Engineer: The target is a DUF4174 domain-containing protein from Rhodobacterales: MKSFLTLALAALLPCAVWATDTAVQTPADPMAEAAVEDASDELLIVDAADVVPDDMLWDKRLLVIFANTPNDPMFRQQISLLETRAEDLHERDVVVALDTDPATMSALRTRLRPRGFMLAIIGKDGEIKHRKPSPWDTREILQAIDKFPLRRQEMLDRRPAGR

The starting design is a 67-residue minibinder: PPLSKEELKKLIKRKIMTAVYEKLKAIAAEIRQESGDNSPETVDMLDMTIASIDLAVQKALDAYFAQ

This is the structural model for those sequences.
Amino acid sequence: MKSFLTLALAALLPCAVWATDTAVQTPADPMAEAAVEDASDELLIVDAADVVPDDMLWDKRLLVIFANTPNDPMFRQQISLLETRAEDLHERDVVVALDTDPATMSALRTRLRPRGFMLAIIGKDGEIKHRKPSPWDTREILQAIDKFPLRRQEMLDRRPAGR
Amino acid sequence: PPLSKEELKKLIKRKIMTAVYEKLKAIAAEIRQESGDNSPETVDMLDMTIASIDLAVQKALDAYFAQ
Repeated sequence: MKSFLTLALAALLPCAVWATDTAVQTPADPMAEAAVEDASDELLIVDAADVVPDDMLWDKRLLVIFANTPNDPMFRQQISLLETRAEDLHERDVVVALDTDPATMSALRTRLRPRGFMLAIIGKDGEIKHRKPSPWDTREILQAIDKFPLRRQEMLDRRPAGR
Repeated sequence: PPLSKEELKKLIKRKIMTAVYEKLKAIAAEIRQESGDNSPETVDMLDMTIASIDLAVQKALDAYFAQ
């Protein structure tokens, strides 16, 4: 059984090896690298109603925060916790999507069906990784993301240029 | 208007990885059904394979669009 998975991977690897060898040896365009490496001390925040989830696939992780109003104390607490680690979230390709108005009926709200406050993490593969009914400490959020197989590989391959 | 280089790179990446992910999951499910092996080690192998392909595809696209 493991041998069948290995054989399937071997069939795919020759193409990847060609591209990988070319990429590794070429200095990246400094302007393209700078644009990709835009590290911000501020959260990358979007309105959940504006999110097209398929456009995030294999590019960004979504940290979705639901509340019934923007004045929800749990919502405000969660935002405050996240703001102290914005650079760390940015390093992990996290986009924070906010949904504080159930009436908008966002695609993320329809999929996740919160009843009040909820935090959810959607991986780059589009799968729901976590659901939390109360604020979650950002250090623990970062640790949970670092356990994802994709994140573990990113950390092994990461360069100071921030790919 | 046509897509920018970055938008096109992301589109191609998404199309490739979504197809790879779905195919590999389906193959793994068929192997589990035929062999009876549901071990955590087999699941870990699939996850590691997908992660390796994701990085390889990203590096390939980065190299192509840097030309």

How does it sit?

Analyst: The structures and binding effects here are computed, not measured, and may be mistaken. On the binder's first helix, Lys13, Met17 and Tyr21 pack against the target's loop residue Trp58, while Lys10, Arg14 and Lys25 pair with target Asp59, Asp55 and Glu127. On its second helix, Ile50 also meets Trp58, and Asp47, Ala51, Leu55 and Lys59 follow the target helix from Pro149 to Asp157.

Engineer: The first round swaps binder Glu41 to Arg and Asp47 to Met. Glu41 has no steady contact, and Asp47 rests on target Pro149. Is that beneficial?

Analyst: No, it is predicted to be strongly detrimental, so the start remains the working design. Met47 still meets Pro149 and Arg41 touches nothing, but the pose shifts. The contacts don't explain the loss.

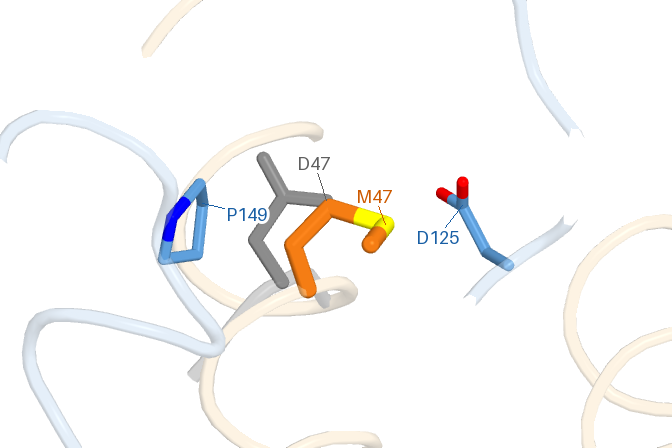
Asp47 to Met near Asp125 and Pro149, with the old side chain gray, the new one orange and target residues blue. Here and below, any dashes link polar atoms that lie close in one sampled model; the text follows the consensus of the predictions, so the two can differ.

Engineer: Take Ala51 to Tyr, Leu55 to Arg and Lys59 to Tyr. Ala51 packs on target Leu150 and Gln153, Leu55 on Gln153 and Asp157, and Lys59 forms a salt bridge with Asp157. Would binding get stronger?

Analyst: No, it would be expected to weaken. In a different pose, Tyr51 hydrogen-bonds to Asp157, Arg55 only grazes it and Tyr59 loses contact. The new bond probably cannot repay the lost packing and salt bridge.

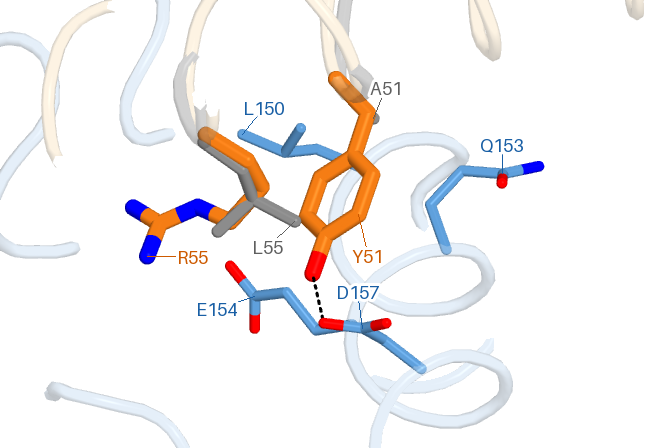
Ala51 to Tyr and Leu55 to Arg near target Leu150, Gln153, Glu154 and Asp157, with the old binder laid onto the new pose.

Engineer: Now Lys25 to Tyr, Thr42 to Gln and Thr49 to Glu. Only Lys25 has a steady partner, target Glu127. Does this strengthen or weaken the complex?

Analyst: It weakens the predicted complex greatly, leaving no reliable placement. Tyrosine cannot supply lysine's positive charge, which may matter, though the other swaps could contribute.

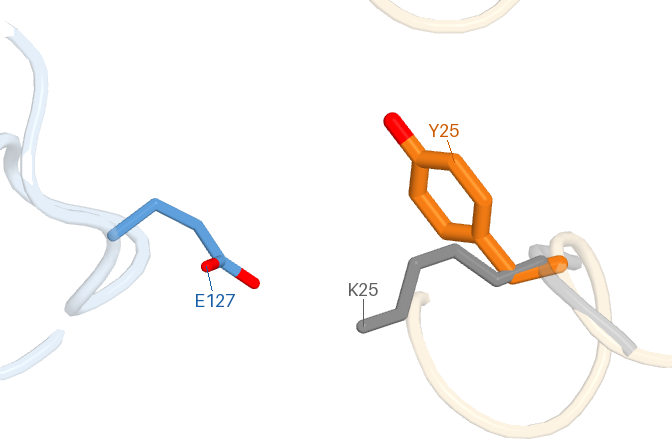
Lys25 to Tyr beside target Glu127, with the variant laid onto the earlier pose.

Engineer: Val43 has no steady contact, and Ser52 brushes target Gln153. Would Val43 to Lys with Ser52 to Asn make binding worse or better?

Analyst: Better, by prediction, and both enter the working design. The pose shifts, yet Lys43 finds no partner and Asn52 still only brushes Gln153, so their contacts leave the gain unexplained.

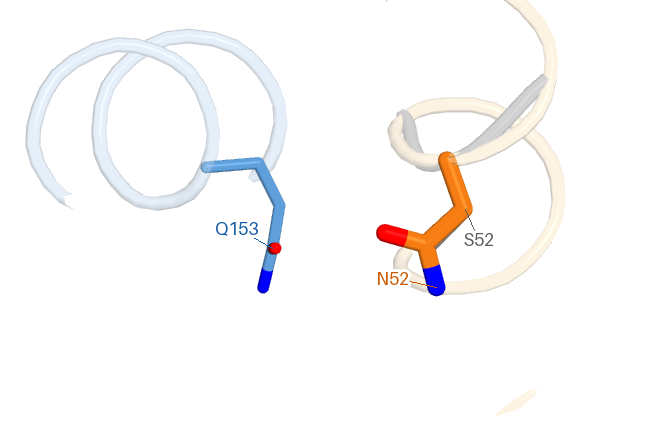
Ser52 to Asn beside target Gln153, with the old binder laid onto the new pose.

Engineer: Next come Met48 to Phe and Ala51 to Gln. Met48 grazes target Gln153, and Ala51 packs on it and Leu150. Can these be regarded as beneficial?

Analyst: No, the computed effect is very detrimental. Phe48 still only grazes Gln153, while Gln51 adds target Pro149 to its contacts. The pose moves, perhaps because the extra bulk crowds the target helix.

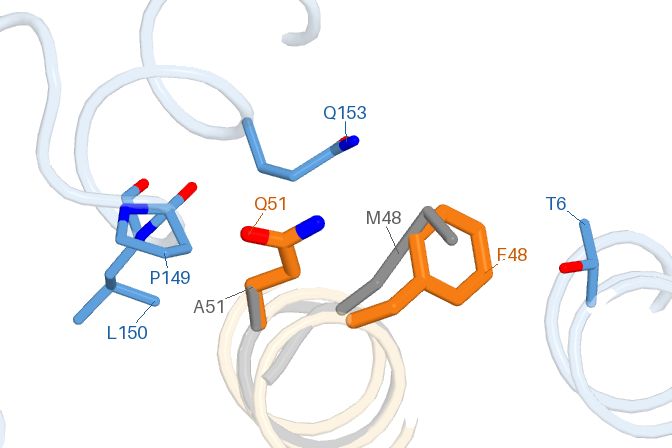
Ala51 to Gln and Met48 to Phe near target Pro149, Leu150 and Gln153, with the old binder laid onto the new pose.

Engineer: Thr18 lightly touches target Leu57 and Trp58. Tyr21 packs on Trp58 and Asp125 and hydrogen-bonds to Glu127. With Thr18 to Asn and Tyr21 to His, would binding get stronger?

Analyst: No, predicted binding weakens sharply. Asn18 hydrogen-bonds to Trp58, but His21 keeps only the Trp58 packing. As the pose shifts, binder Arg14 and Leu55 lose contacts too, so the cost may be spread across the interface.

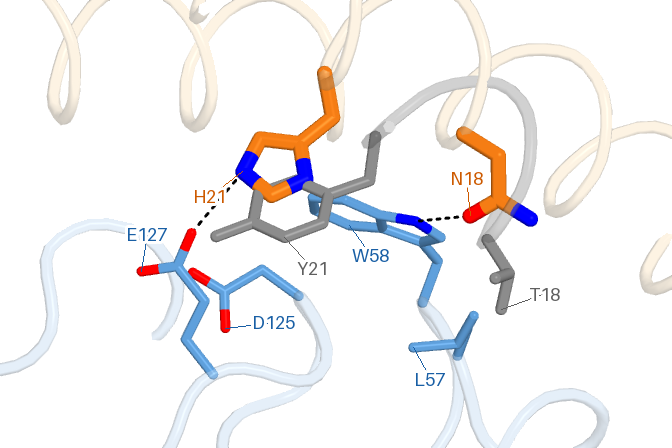
Tyr21 to His and Thr18 to Asn near target Leu57, Trp58, Asp125 and Glu127.

Engineer: Take Thr18 to Asn and Tyr21 to His again, adding Asn52 to Ala at the light contact with target Gln153. Does that strengthen or weaken the complex?

Analyst: It weakens it badly in the prediction. Ala52 has no steady contact, and His21 does hydrogen-bond to target Glu127 this time. That bond evidently isn't enough to rescue the combination.

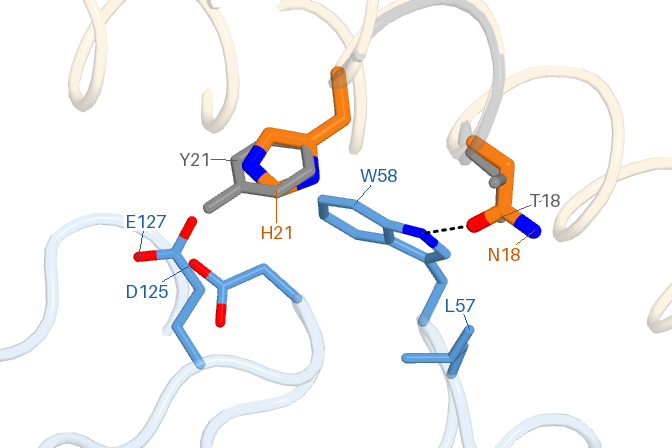
Tyr21 to His and Thr18 to Asn near target Trp58 and Glu127, with the old binder laid onto the new pose.

Engineer: What about Ser4 to Phe, Thr18 to Ile and Tyr21 to Arg? Ser4 sits in a loop without a partner, and the others adjoin target Trp58. Worse or better?

Analyst: Far worse, as modelled, with no dependable pose. Losing the aromatic ring against Trp58 is a plausible cause, but no swap is isolated.

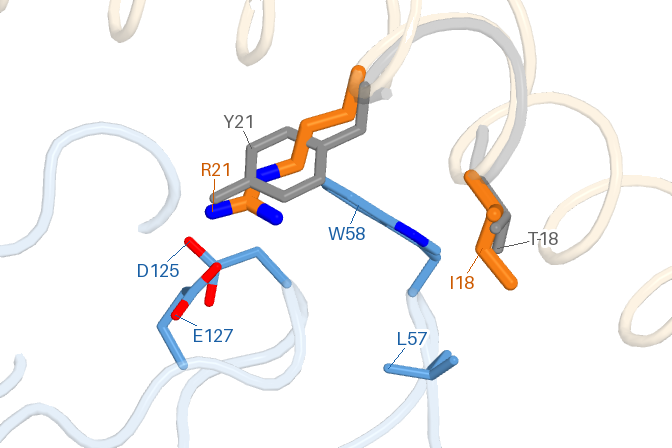
Tyr21 to Arg and Thr18 to Ile near target Trp58 and Glu127, with the variant laid onto the earlier pose.

Engineer: This round has Glu7 to Thr, Tyr21 to His and Asp47 to Gly. Glu7 has no partner, Tyr21 spans target Trp58, Asp125 and Glu127, and Asp47 meets Pro149. Is it beneficial?

Analyst: No, it is predicted to do substantial harm. His21 packs on all of tyrosine's partners, but Gly47 scarcely reaches Pro149. Glycine removes a side chain and tends to loosen helices, which may contribute.

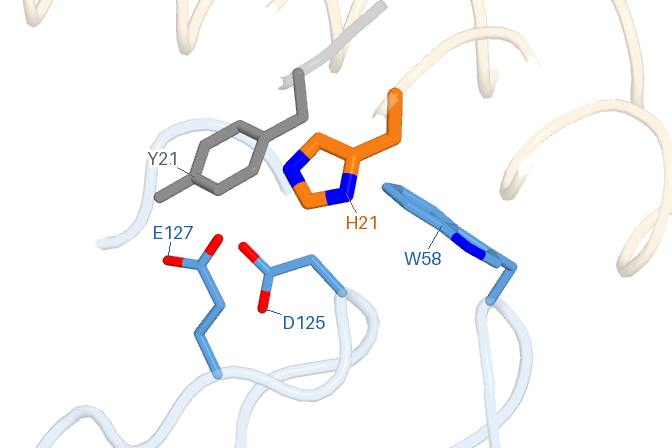
Tyr21 to His near target Trp58, Asp125 and Glu127.

Engineer: Ile50 packs on target Trp58, while the terminal Gln67 has no steady contact. Would Ile50 to Phe and Gln67 to Lys make binding stronger?

Analyst: No, it is expected to be much weaker, and the binder's placement becomes uncertain. Phenylalanine may be too large for the space beside Trp58.

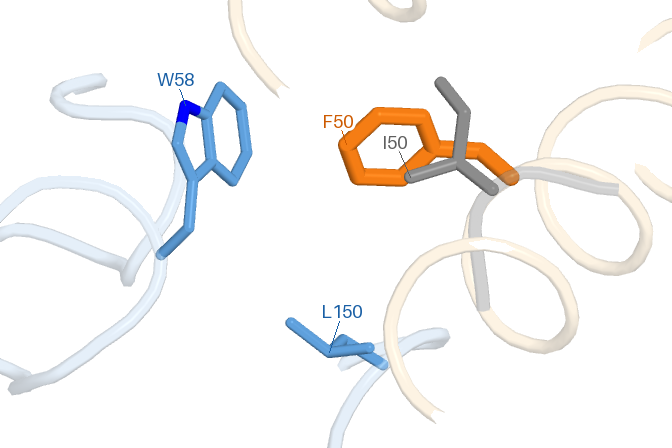
Ile50 to Phe near target Trp58 and Leu150.

Engineer: Consider Glu6 to Leu, where there is no contact, and Asp47 to Asn, against target Pro149. Do they strengthen or weaken the complex?

Analyst: They weaken the modelled complex. Asn47 keeps Pro149, though the pose shifts and binder Leu55 loses target Glu154. Every replacement of Asp47 so far accompanies a loss, suggesting aspartate suits this spot, but none comes alone.

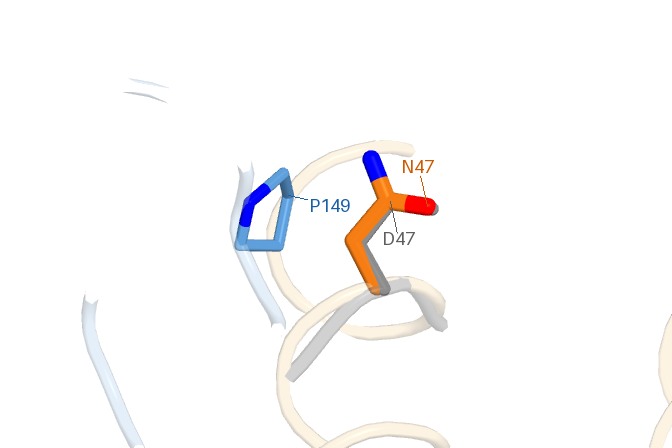
Asp47 to Asn beside target Pro149.

Engineer: Now Tyr21 to His, Asn52 to Ala and Gln58 to Ile. Tyr21 meets target Trp58, Asp125 and Glu127, Asn52 brushes Gln153, and binder Gln58 has no partner. Worse or better?

Analyst: Predicted to be better, and all three join the working design. His21 packs on target Trp58, Ile58 grazes it, and Ala52 settles against Gln153. In the shifted pose, Thr18 hydrogen-bonds to Trp58 and Arg14 forms a salt bridge with target Asp54, while Lys10 lets go of Asp59. His21 and Ala52 fare badly alongside Asn18, so the combination seems to matter, perhaps through greasy Ile58 near the tryptophan.

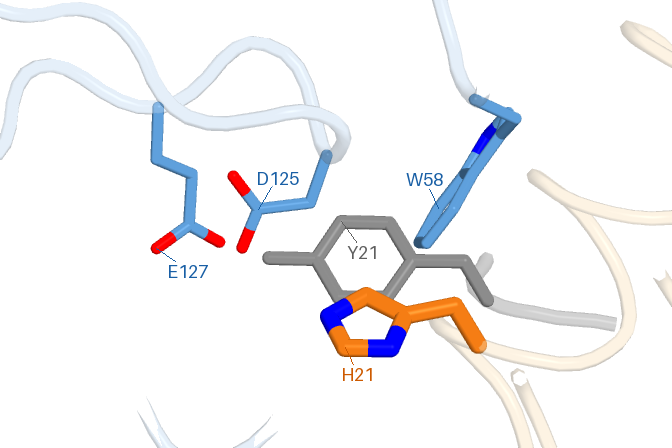
Tyr21 to His near target Trp58, Asp125 and Glu127.

Engineer: Next are Thr18 to Asn, Glu30 to Asp and Leu55 to Phe. Thr18 bonds to target Trp58, Glu30 has no partner, and Leu55 packs on Gln153, Glu154 and Asp157. Are they beneficial?

Analyst: No, they are computed to be highly detrimental. Asn18 keeps the bond, but Phe55 misses Glu154 and binder Arg14 leaves target Asp54. The rigid ring may fit this helix less well than leucine, displacing the binder.

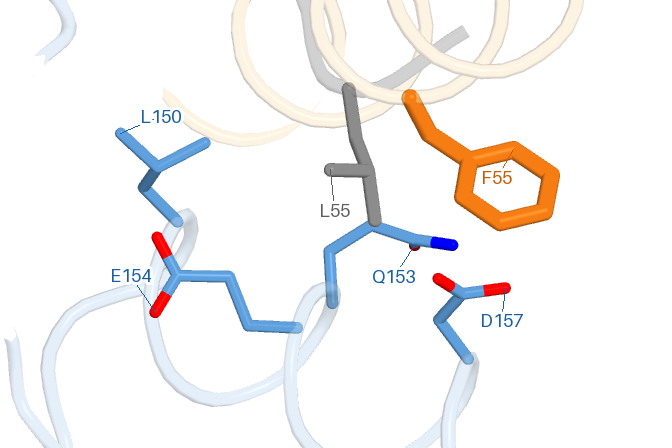
Leu55 to Phe near target Leu150, Gln153, Glu154 and Asp157.

Engineer: Neither Ala56 nor Phe65 steadily touches the target. With Ala56 to Lys and Phe65 to Leu, would binding get stronger?

Analyst: No, predicted binding stays about the same, so neither is kept. The replacements also stay clear of the target, which likely explains it.

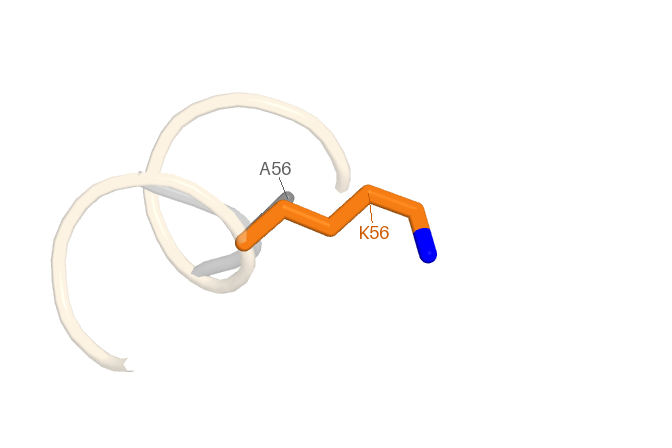
Ala56 to Lys, with no target residue close enough to draw.

Engineer: Arg14, Asp44 and Lys59 form salt bridges with target Asp54, Arg152 and Asp157, respectively. Do Arg14 to Glu, Asp44 to Arg and Lys59 to Leu strengthen or weaken the complex?

Analyst: They weaken it severely in the prediction. The binder sits differently, with Arg44 and Leu59 out of contact and Glu14 near the like-charged target Asp125. Losing complementary charges is the likely cause, though their individual shares are unknown.

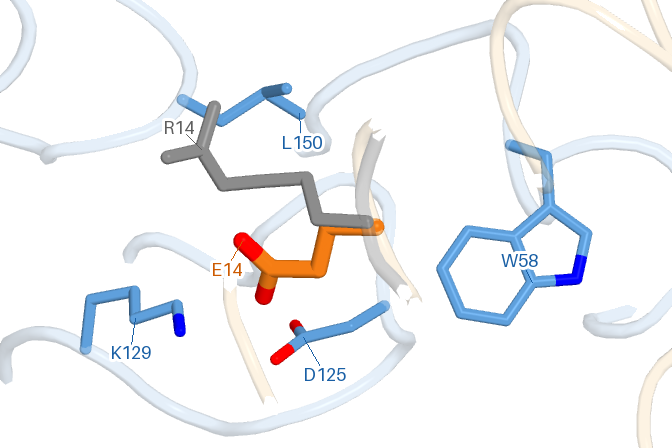
Arg14 to Glu near target Trp58, Asp125, Lys129 and Leu150, with the old binder laid onto the new pose.

Engineer: Take Pro1 to Gly, Thr18 to Asn and Phe65 to Leu. Only Thr18 has a partner, target Trp58. Would binding be worse or better?

Analyst: Neither, as computed, and the working design stands. Asn18 preserves the hydrogen bond, although binder Arg14 loses its salt bridge. Asparagine appears tolerable here, so it can't simply be blamed for the earlier losses.

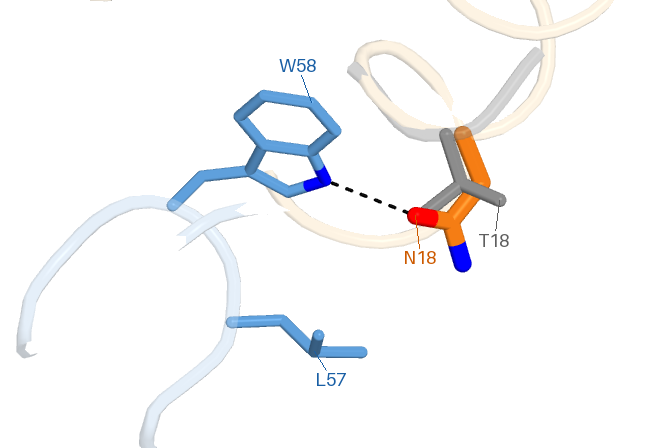
Thr18 to Asn near target Leu57 and Trp58.

Engineer: Lys23 and Ala56 both lack steady contacts. Can Lys23 to Arg and Ala56 to Lys be regarded as beneficial?

Analyst: No, they are predicted to be inconsequential and aren't kept. Neither new side chain engages the target, so their charges probably have little to act on.

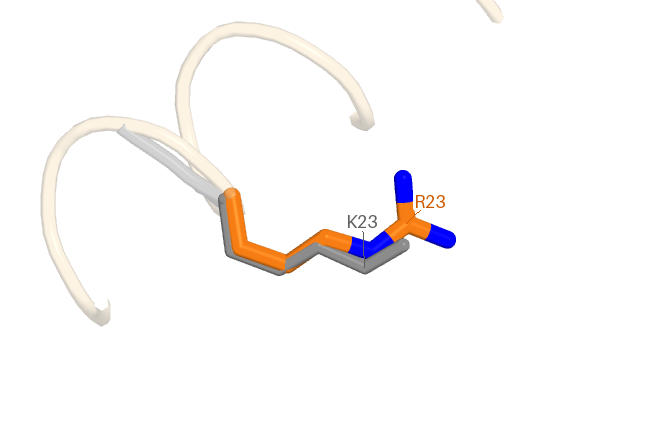
Lys23 to Arg, with no target residue close enough to draw.

Engineer: Ala51 now packs on target Pro149, and Ala52 on Gln153. If the binder carried Ala51 to Gln and Ala52 to Asn, would binding get stronger?

Analyst: No, it is expected to weaken greatly. Gln51 hardly reaches Pro149, Asn52 loses contact, and binder Lys13 comes off target Trp58. Asn52 is part of an earlier gain, whereas every enlargement of Ala51 accompanies a loss, so crowding at 51 is the likelier explanation.

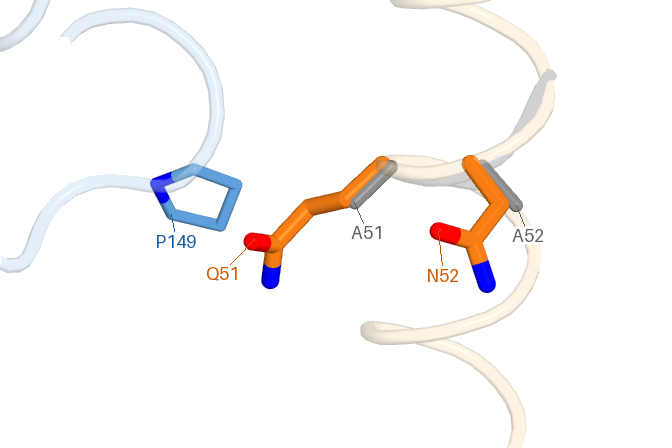
Ala51 to Gln and Ala52 to Asn near target Pro149, with the old binder laid onto the new pose.

Engineer: Arg14 packs on target Leu57 and pairs with Asp54, and Lys25 pairs with Glu127. Do Arg14 to Tyr and Lys25 to Glu strengthen or weaken the complex?

Analyst: They weaken the predicted complex considerably. Tyr14 keeps the packing without the salt bridge, and Glu25 puts a negative charge beside Glu127. Lost attraction and added repulsion probably both count.

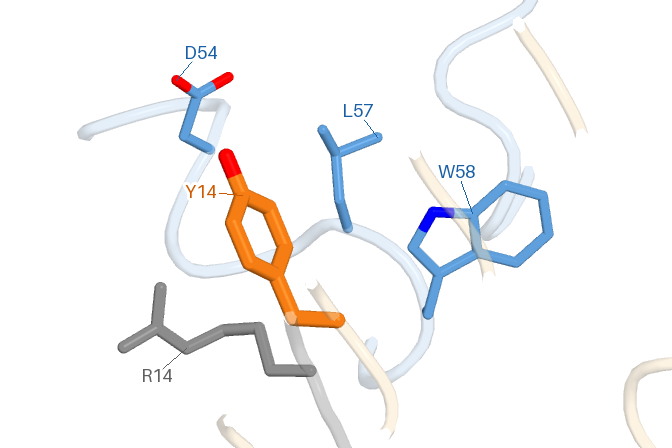
Arg14 to Tyr near target Asp54, Leu57 and Trp58, with the old binder laid onto the new pose.

Engineer: Which design comes out best overall?

Analyst: The one carrying Tyr21 to His, Val43 to Lys, Ser52 to Ala by way of Asn, and Gln58 to Ile: PPLSKEELKKLIKRKIMTAVHEKLKAIAAEIRQESGDNSPETKDMLDMTIAAIDLAVIKALDAYFAQ

It is predicted to bind far better than the start, with a confidently modelled interface.

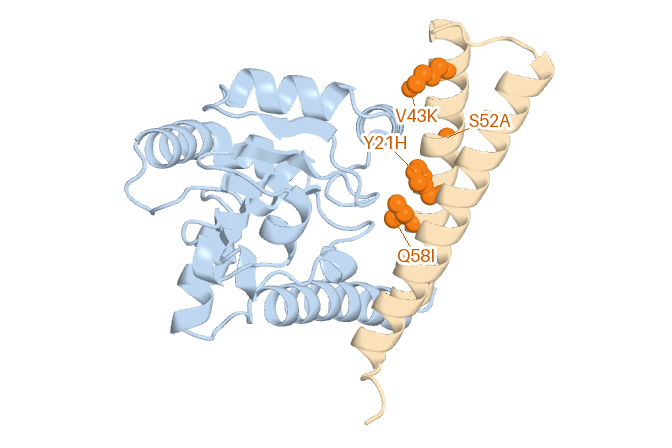
The whole final complex, with the target pale blue, the binder pale orange and side chains that differ from the start as orange spheres.

Engineer: So what does this target want from a binder?

Analyst: The predictions favor surrounding target Trp58 with packing from binder Lys13, Met17 and a ring at 21, plus a small hydrogen-bonding residue at 18. Histidine at 21 features in a gain only alongside Ala52 and Ile58. They also favor complementary charges, with binder Arg14, Lys25, Asp44 and Lys59 facing target Asp54, Glu127, Arg152 and Asp157. Along the target helix, they favor binder Asp47, Met48, a small residue at 51 and leucine at 55.

Avoid removing or reversing those charges, or adding bulk at binder positions 50, 51 and 55. Swaps at 23, 56 and 65 seem to offer little. Since every round combines swaps, each single-position preference remains an inference.